Target, Translin from Hadesarchaea archaeon: MKSYRAMKEYFDRQERVAREAEKLSRAVVRACSKGIMRLHAGKGAGTLLLQAKRILQKLEGICENPQSLVVAQQEFGEFFVLNSILNQNRIPEPEEVGIPYYPYLMGLAEVGGELRRAMLDSLRKGELEKAERLLQHMERVFEFLCRFDHPESILPGLRRKRDIYRRILEQSRGDFILAGRGRNV

Starting design, a 63-residue minibinder: MTLREFLDYLSEQYSKYSEAYRRFRARSSSSDDSVDFEEYFYNRFNRLKNRQYRRYLARRRRR

Predicted structure:
Amino acid sequence: MKSYRAMKEYFDRQERVAREAEKLSRAVVRACSKGIMRLHAGKGAGTLLLQAKRILQKLEGICENPQSLVVAQQEFGEFFVLNSILNQNRIPEPEEVGIPYYPYLMGLAEVGGELRRAMLDSLRKGELEKAERLLQHMERVFEFLCRFDHPESILPGLRRKRDIYRRILEQSRGDFILAGRGRNV
Amino acid sequence: MTLREFLDYLSEQYSKYSEAYRRFRARSSSSDDSVDFEEYFYNRFNRLKNRQYRRYLARRRRR
Repeated sequence: MKSYRAMKEYFDRQERVAREAEKLSRAVVRACSKGIMRLHAGKGAGTLLLQAKRILQKLEGICENPQSLVVAQQEFGEFFVLNSILNQNRIPEPEEVGIPYYPYLMGLAEVGGELRRAMLDSLRKGELEKAERLLQHMERVFEFLCRFDHPESILPGLRRKRDIYRRILEQSRGDFILAGRGRNV
Repeated sequence: MTLREFLDYLSEQYSKYSEAYRRFRARSSSSDDSVDFEEYFYNRFNRLKNRQYRRYLARRRRR
């Protein structure tokens, strides 16, 4: 059949692009994971944020596999948002982060766990004002997530992630109250 | 065990479980598997916390 060579070349090319996209996606995820670790250690993460953005831009330029791209965008969103909250005391808009709405929302849903981690670290250090500010950011993120009541076909997984976030937030409120009881002489 | 020691324990254990979740998520090819693990992980951590809190309270009552 005359078309076999053209068909094979098409699918061979798709395979090569898919492999490169997976490689770039993993590289974004690794840079973001390192960045988040540095943030919790109280260190600068700006170099890793720039590195992750450069790799993500390359991935966006070649990727036709939406799943690999969304995973990388979500991880980048989480890293960017966590950095903004911890170092600038604000929640950045999706346009500042530079990723689509869906991975931005999913990244917000993930950031709650990292905020609890930072809050617990503040509590053990006796930094109750910082812990309270972190809890307030967790509340604001949750309130925002709750405004999106769209069906699973439109926002896959958001309801389930929001339910987990709610549990994290409830426990974090309890952790804060417990630590406050220990402040009196 | 003091309140400070209890809060140190919580922070250390949550950091450990948070890192485990992040490593699992990075290797997972299924978002459903990653969310299942997250739910399991945070429920287990909260049970561990409640157990240690009860031990903390019990030790304070021994005077």

The site lay on the target's helices. It held an acidic cluster (Glu75, Glu78, Glu110, Glu114), basic residues (Arg116, Arg117, Arg124, Arg160, Lys161, Arg167) and nonpolar surface around Leu120, Ile164, Ile168 and Leu178. The binder met it with two helices. All structures and binding effects described here were computed, not measured.

The first candidate, Ser18Gln with Glu38Gln, was a better predicted binder than the start. On helix 1, Gln18 kept serine's hydrogen bond to target Glu114 and was long enough to rest against Gly113 and Arg117 too. On helix 2, Gln38 traded a salt bridge with target Lys161 for a hydrogen bond, removing a negative charge near Glu110. Closer packing or less repulsion could explain the gain, and both edits were kept.

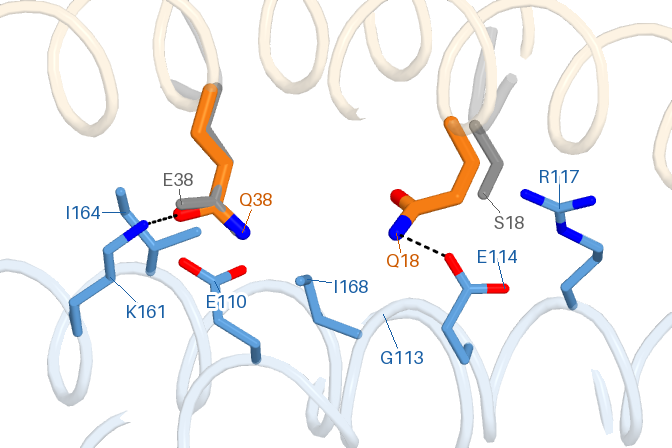
Ser18Gln and Glu38Gln near target Glu110, Glu114, Arg117 and Lys161, with old side chains gray, new ones orange and target residues blue. These views use one predicted model apiece and draw its polar contacts as dashes; the text goes by what most predictions agree on, which may be fewer bonds.

Tyr14Phe, Glu19Asp and Val35Asp together were expected to help, and were carried forward. Phe14 gave up a hydrogen bond to the backbone of target Gly113 but still lay against Gly113, Arg116, Arg117 and Leu120. The shorter Asp19 preserved the salt bridge to target Arg117. Asp35, on helix 2, added one to target Lys161, a plausible source of the gain despite bringing negative charge near Glu110.

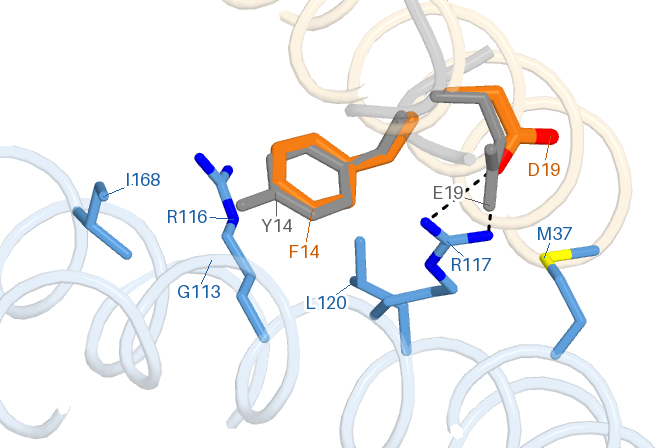
Tyr14Phe and Glu19Asp beside target Gly113, Arg116, Arg117 and Leu120.

With Arg22Gly and Lys49Tyr, the design became a far poorer predicted binder, and both edits were dropped. Arg22 had reached from helix 1 to target Glu75, Glu78 and Glu114. Glycine lost those salt bridges and also tends to destabilize helices. On helix 2, Tyr49 replaced lysine's salt bridge to target Asp175 with a hydrogen bond. Leaving the acidic cluster without Arg22 seemed the larger cost.

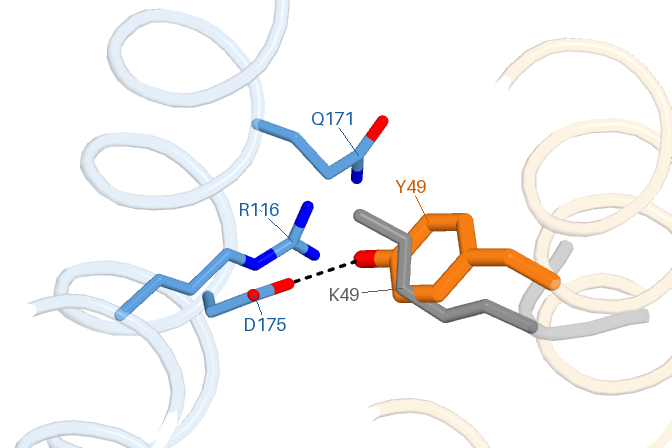
Lys49Tyr with target Arg116, Gln171 and Asp175.

Ser11Asp plus Asp19Ala was expected to hurt and was not kept. Ser11 had sat against target Leu120 and Arg124. Aspartate gained a salt bridge to Arg124, but placed its charge beside the target's own Asp121, which may have outweighed that benefit. Ala19 lost the link to target Arg117.

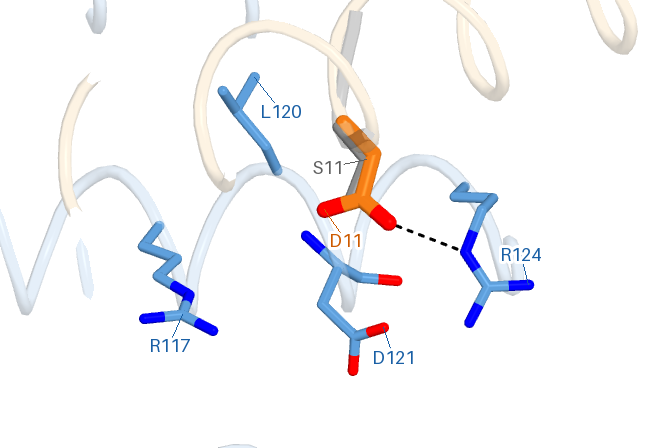
Ser11Asp among target Leu120, Asp121 and Arg124.

A candidate carrying Arg25Leu, Glu39Lys and Lys49Arg was a much poorer predicted binder and was discarded. Arg25, on helix 1, had paired with target Glu75, Glu78 and Glu110, whereas leucine only grazed the surface. Glu39, on helix 2, had paired with target Arg160 and Arg167, and lysine turned that attraction into repulsion from Arg167. Arg49 largely reproduced lysine's contacts, so the other two edits were the likelier causes.

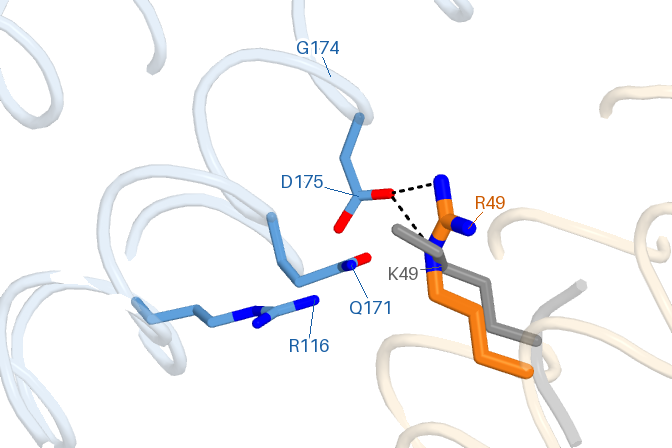
Lys49Arg next to target Arg116, Gln171 and Asp175.

Phe14Tyr and Asp19Trp left predicted binding about level with the best design so far, which stayed in place. Tyr14 restored the hydrogen bond to target Gly113, while Trp19 abandoned target Arg117 to lean on Met37. The salt bridge at position 19 thus looked replaceable, casting more suspicion on Asp11 in the earlier loss.

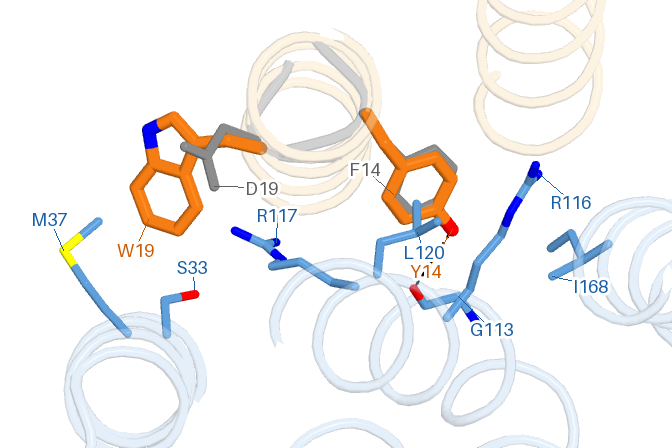
Phe14Tyr and Asp19Trp with target Met37, Gly113, Arg117 and Leu120.

Gln18Met with Tyr21Lys was expected to hurt badly, and neither was retained. Met18 covered the same target residues as glutamine but could not keep its hydrogen bond to Glu114. Tyr21, on helix 1, had both rested on target Glu110 and hydrogen-bonded to it. Lysine offered a salt bridge instead, perhaps a poor substitute for the ring's packing.

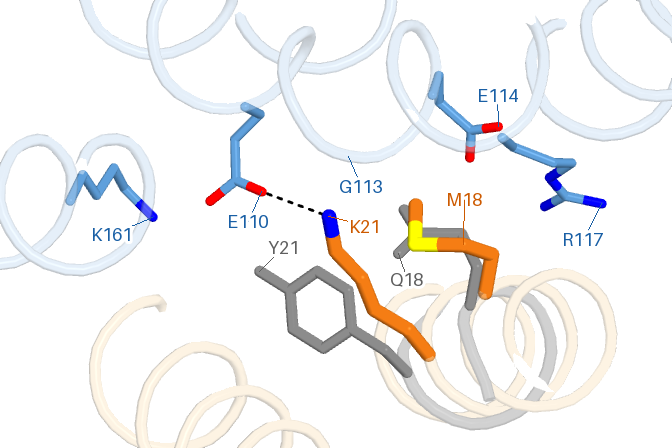
Gln18Met and Tyr21Lys facing target Glu110, Glu114 and Arg117.

Leu3His and Ser31Gln made little predicted difference and were set aside. At the start of helix 1, His3 kept leucine's contact with target Gly182 and added a hydrogen bond to the backbone of Ala179. Gln31 hydrogen-bonded to target Gln74 and Lys161, where serine had only brushed Lys161. Such bonds may gain little when water can satisfy the same groups.

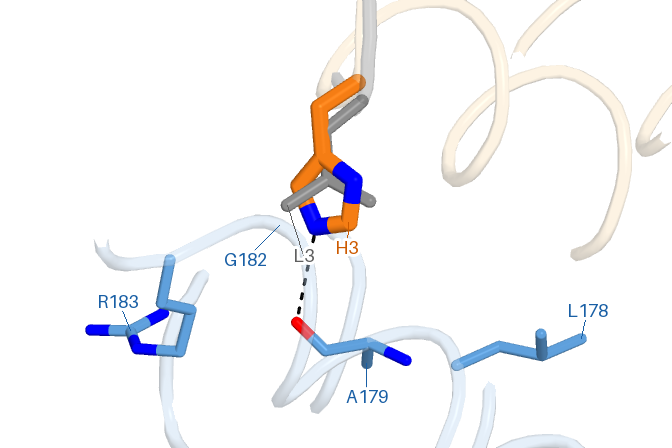
Leu3His by target Ala179 and Gly182.

The pairing of Phe14Gln and Tyr42Leu was also about neutral in prediction and was not adopted. Gln14 hydrogen-bonded to target Gly113 and Arg116 while still covering Arg117 and Leu120, suggesting that a ring was not essential there. On helix 2, Leu42 kept tyrosine's contact with target Ile168 and exchanged Ile164 for Arg167.

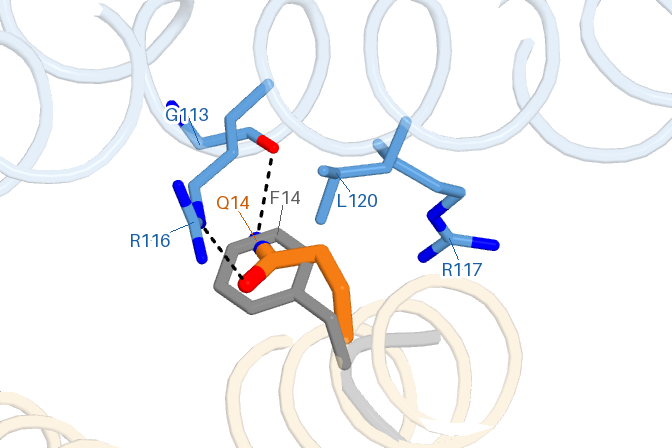
Phe14Gln against target Gly113, Arg116, Arg117 and Leu120.

Phe14Trp with Tyr17Ala was expected neither to help nor to hurt, leaving the best design so far unchanged. The larger Trp14 hydrogen-bonded to target Gly113 and extended its packing to Ile168, again suggesting an accommodating spot. Neither residue at position 17 touched the target consistently.

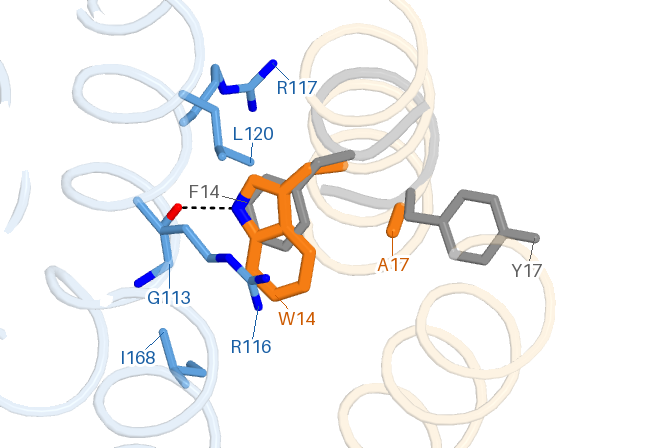
Phe14Trp and Tyr17Ala, shown with target Gly113, Arg116, Leu120 and Ile168.

Tyr21Arg and Asp36Tyr gave a far poorer predicted binder and were dropped. Like lysine before it, Arg21 formed a salt bridge with target Glu110 but lost the ring's packing. On helix 2, Tyr36 gave up aspartate's salt bridge and scarcely reached target Arg160. Both could have contributed, though replacing Tyr21 had now twice accompanied a large loss.

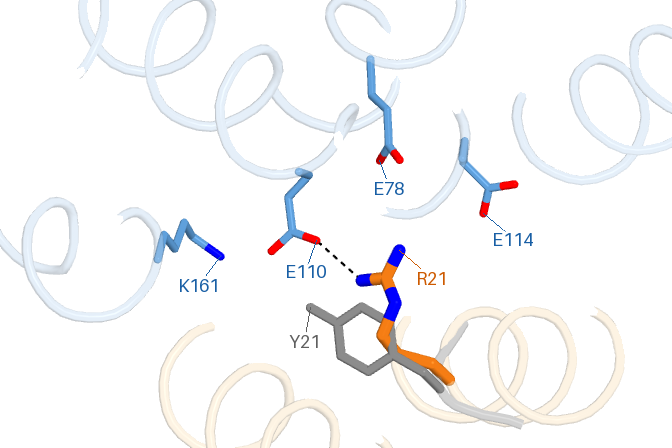
Tyr21Arg near target Glu78, Glu110, Glu114 and Lys161.

The combination of Leu3Asp, Tyr21Lys and Arg22Tyr was expected to hurt severely and was discarded. Asp3 made only glancing contact with target Gly182, and Lys21 again paired with Glu110 without packing on it. Tyr22 settled against target Ser33, forfeiting arginine's bridges to the glutamates. This fitted the earlier losses at positions 21 and 22 without separating their effects.

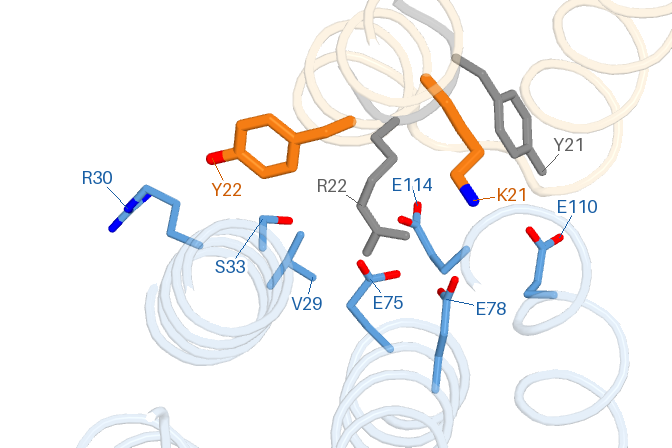
Arg22Tyr and Tyr21Lys with target Ser33, Glu75, Glu78, Glu110 and Glu114.

Phe41Leu together with Tyr42Leu produced a better predicted binder, which became the best design so far. Position 41 had no lasting target contact before or after. Leu42 stayed on target Ile168 but left Ile164, while binder Asn43 gained a hydrogen bond to target Arg167 and binder Lys49 lost one to Gln171. Those shifts had also appeared in the neutral candidate containing Leu42, so the contacts did not explain the improvement.

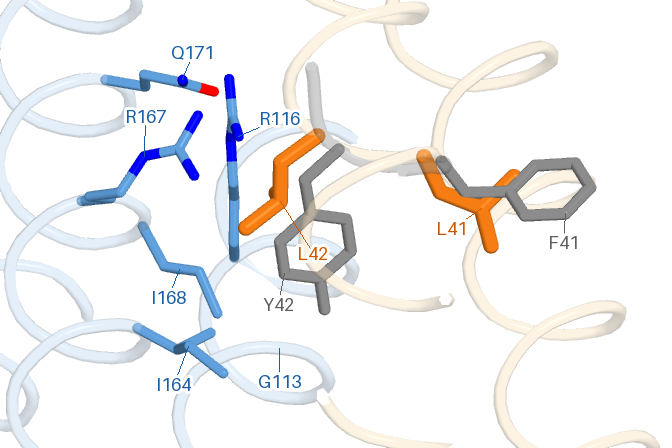
Tyr42Leu and Phe41Leu near target Ile164, Arg167 and Ile168.

Predicted binding hardly moved with Ser11Ala and Ala26Leu, and they were not carried forward. Ala11 fitted against target Leu120 and Arg124 as serine had, suggesting that a small, uncharged side chain sufficed. Leu26, on helix 1, turned a faint contact with target Val29 into nonpolar packing, with no evident benefit.

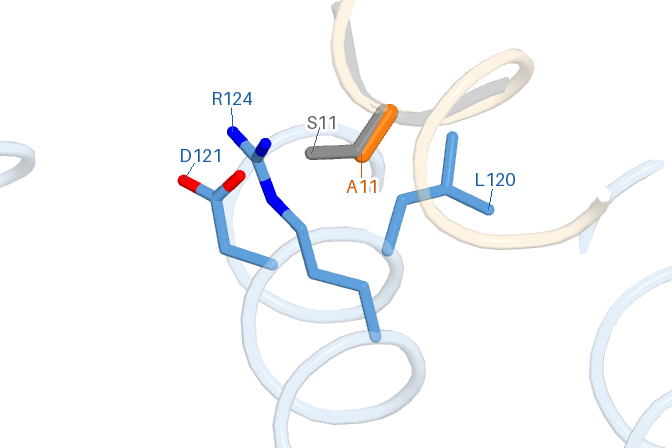
Ser11Ala beside target Leu120, Asp121 and Arg124.

Ser31Glu, Asp33Glu and Asp36Ser yielded a comparable predicted binder and were not kept. Glu31 gained a salt bridge to target Lys161 but approached the like charge of Glu110, and position 33 remained out of steady contact. Ser36 held target Arg160 by a hydrogen bond in place of a salt bridge, while binder Glu39 lost its bridge to target Arg167. Gains and losses may have cancelled.

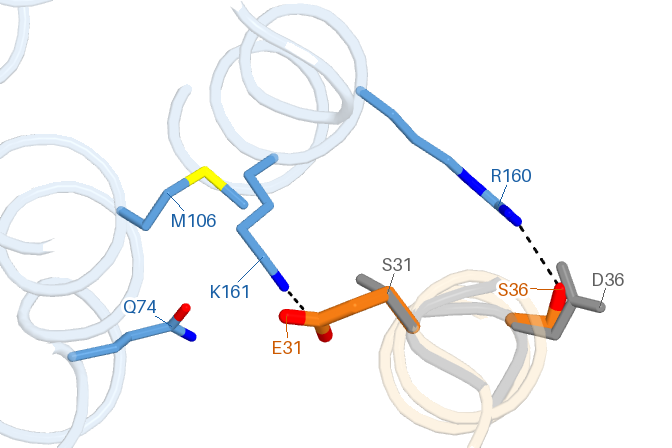
Ser31Glu and Asp36Ser with target Arg160 and Lys161.

Arg4Gln with Gln13Glu had no clear predicted effect and was left out. Arg4 had only skimmed target Arg124, whereas glutamine hydrogen-bonded to that residue's backbone and to Arg183. Position 13 made no stable contact either way. Extra hydrogen bonds at this end of helix 1 again seemed to count for little.

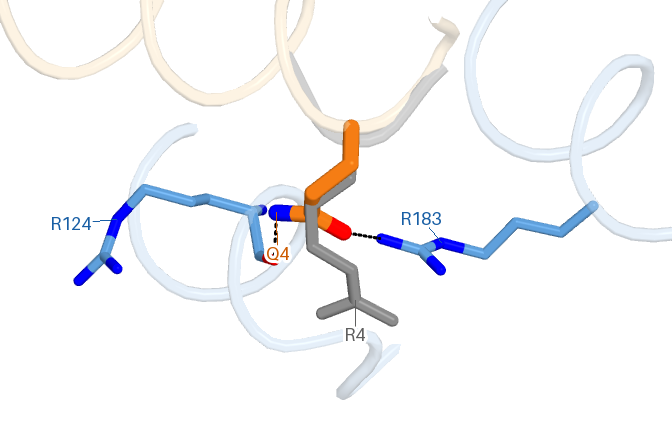
Arg4Gln with target Arg124 and Arg183.

The best design overall carried Ser18Gln, Glu38Gln, Tyr14Phe, Glu19Asp, Val35Asp, Phe41Leu and Tyr42Leu. It was a far better predicted binder than the start, with a confidently modelled interface.

Final design: MTLREFLDYLSEQFSKYQDAYRRFRARSSSSDDSDDFQEYLLNRFNRLKNRQYRRYLARRRRR

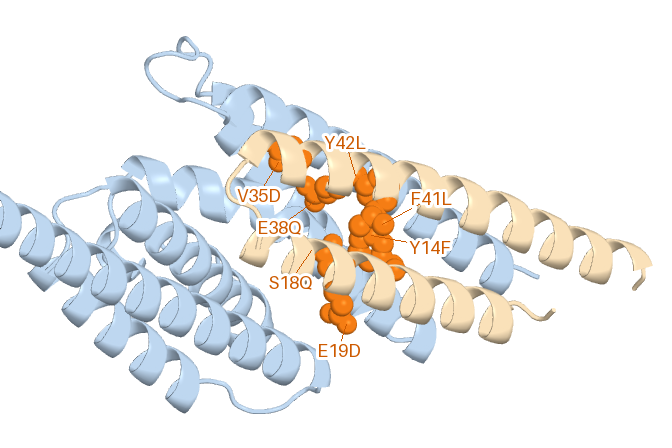
The whole final complex, with the target pale blue, the binder pale orange and side chains that differ from the start as orange spheres.

The predictions favored a binder that matched each charged region of Translin, although edits always came in groups and individual roles remained inferences. On helix 1, they favored Arg22 and Arg25 facing the glutamate cluster, Tyr21 lying on target Glu110, and Gln18 both packing on and hydrogen-bonding to target Glu114. Position 11 suited a small, uncharged residue. Position 14 accepted aromatic rings or glutamine over target Leu120, and positions 19 and 36 could do without their charge.

On helix 2, the predictions favored acidic residues at 35 and 39 facing target Arg160, Lys161 and Arg167, neutral glutamine at 38, and leucines at 41 and 42, the latter on target Ile168. They argued against removing either arginine from the acidic cluster, trading Tyr21 for a basic residue, putting a positive charge at 39, or placing an acid at 11 beside target Asp121.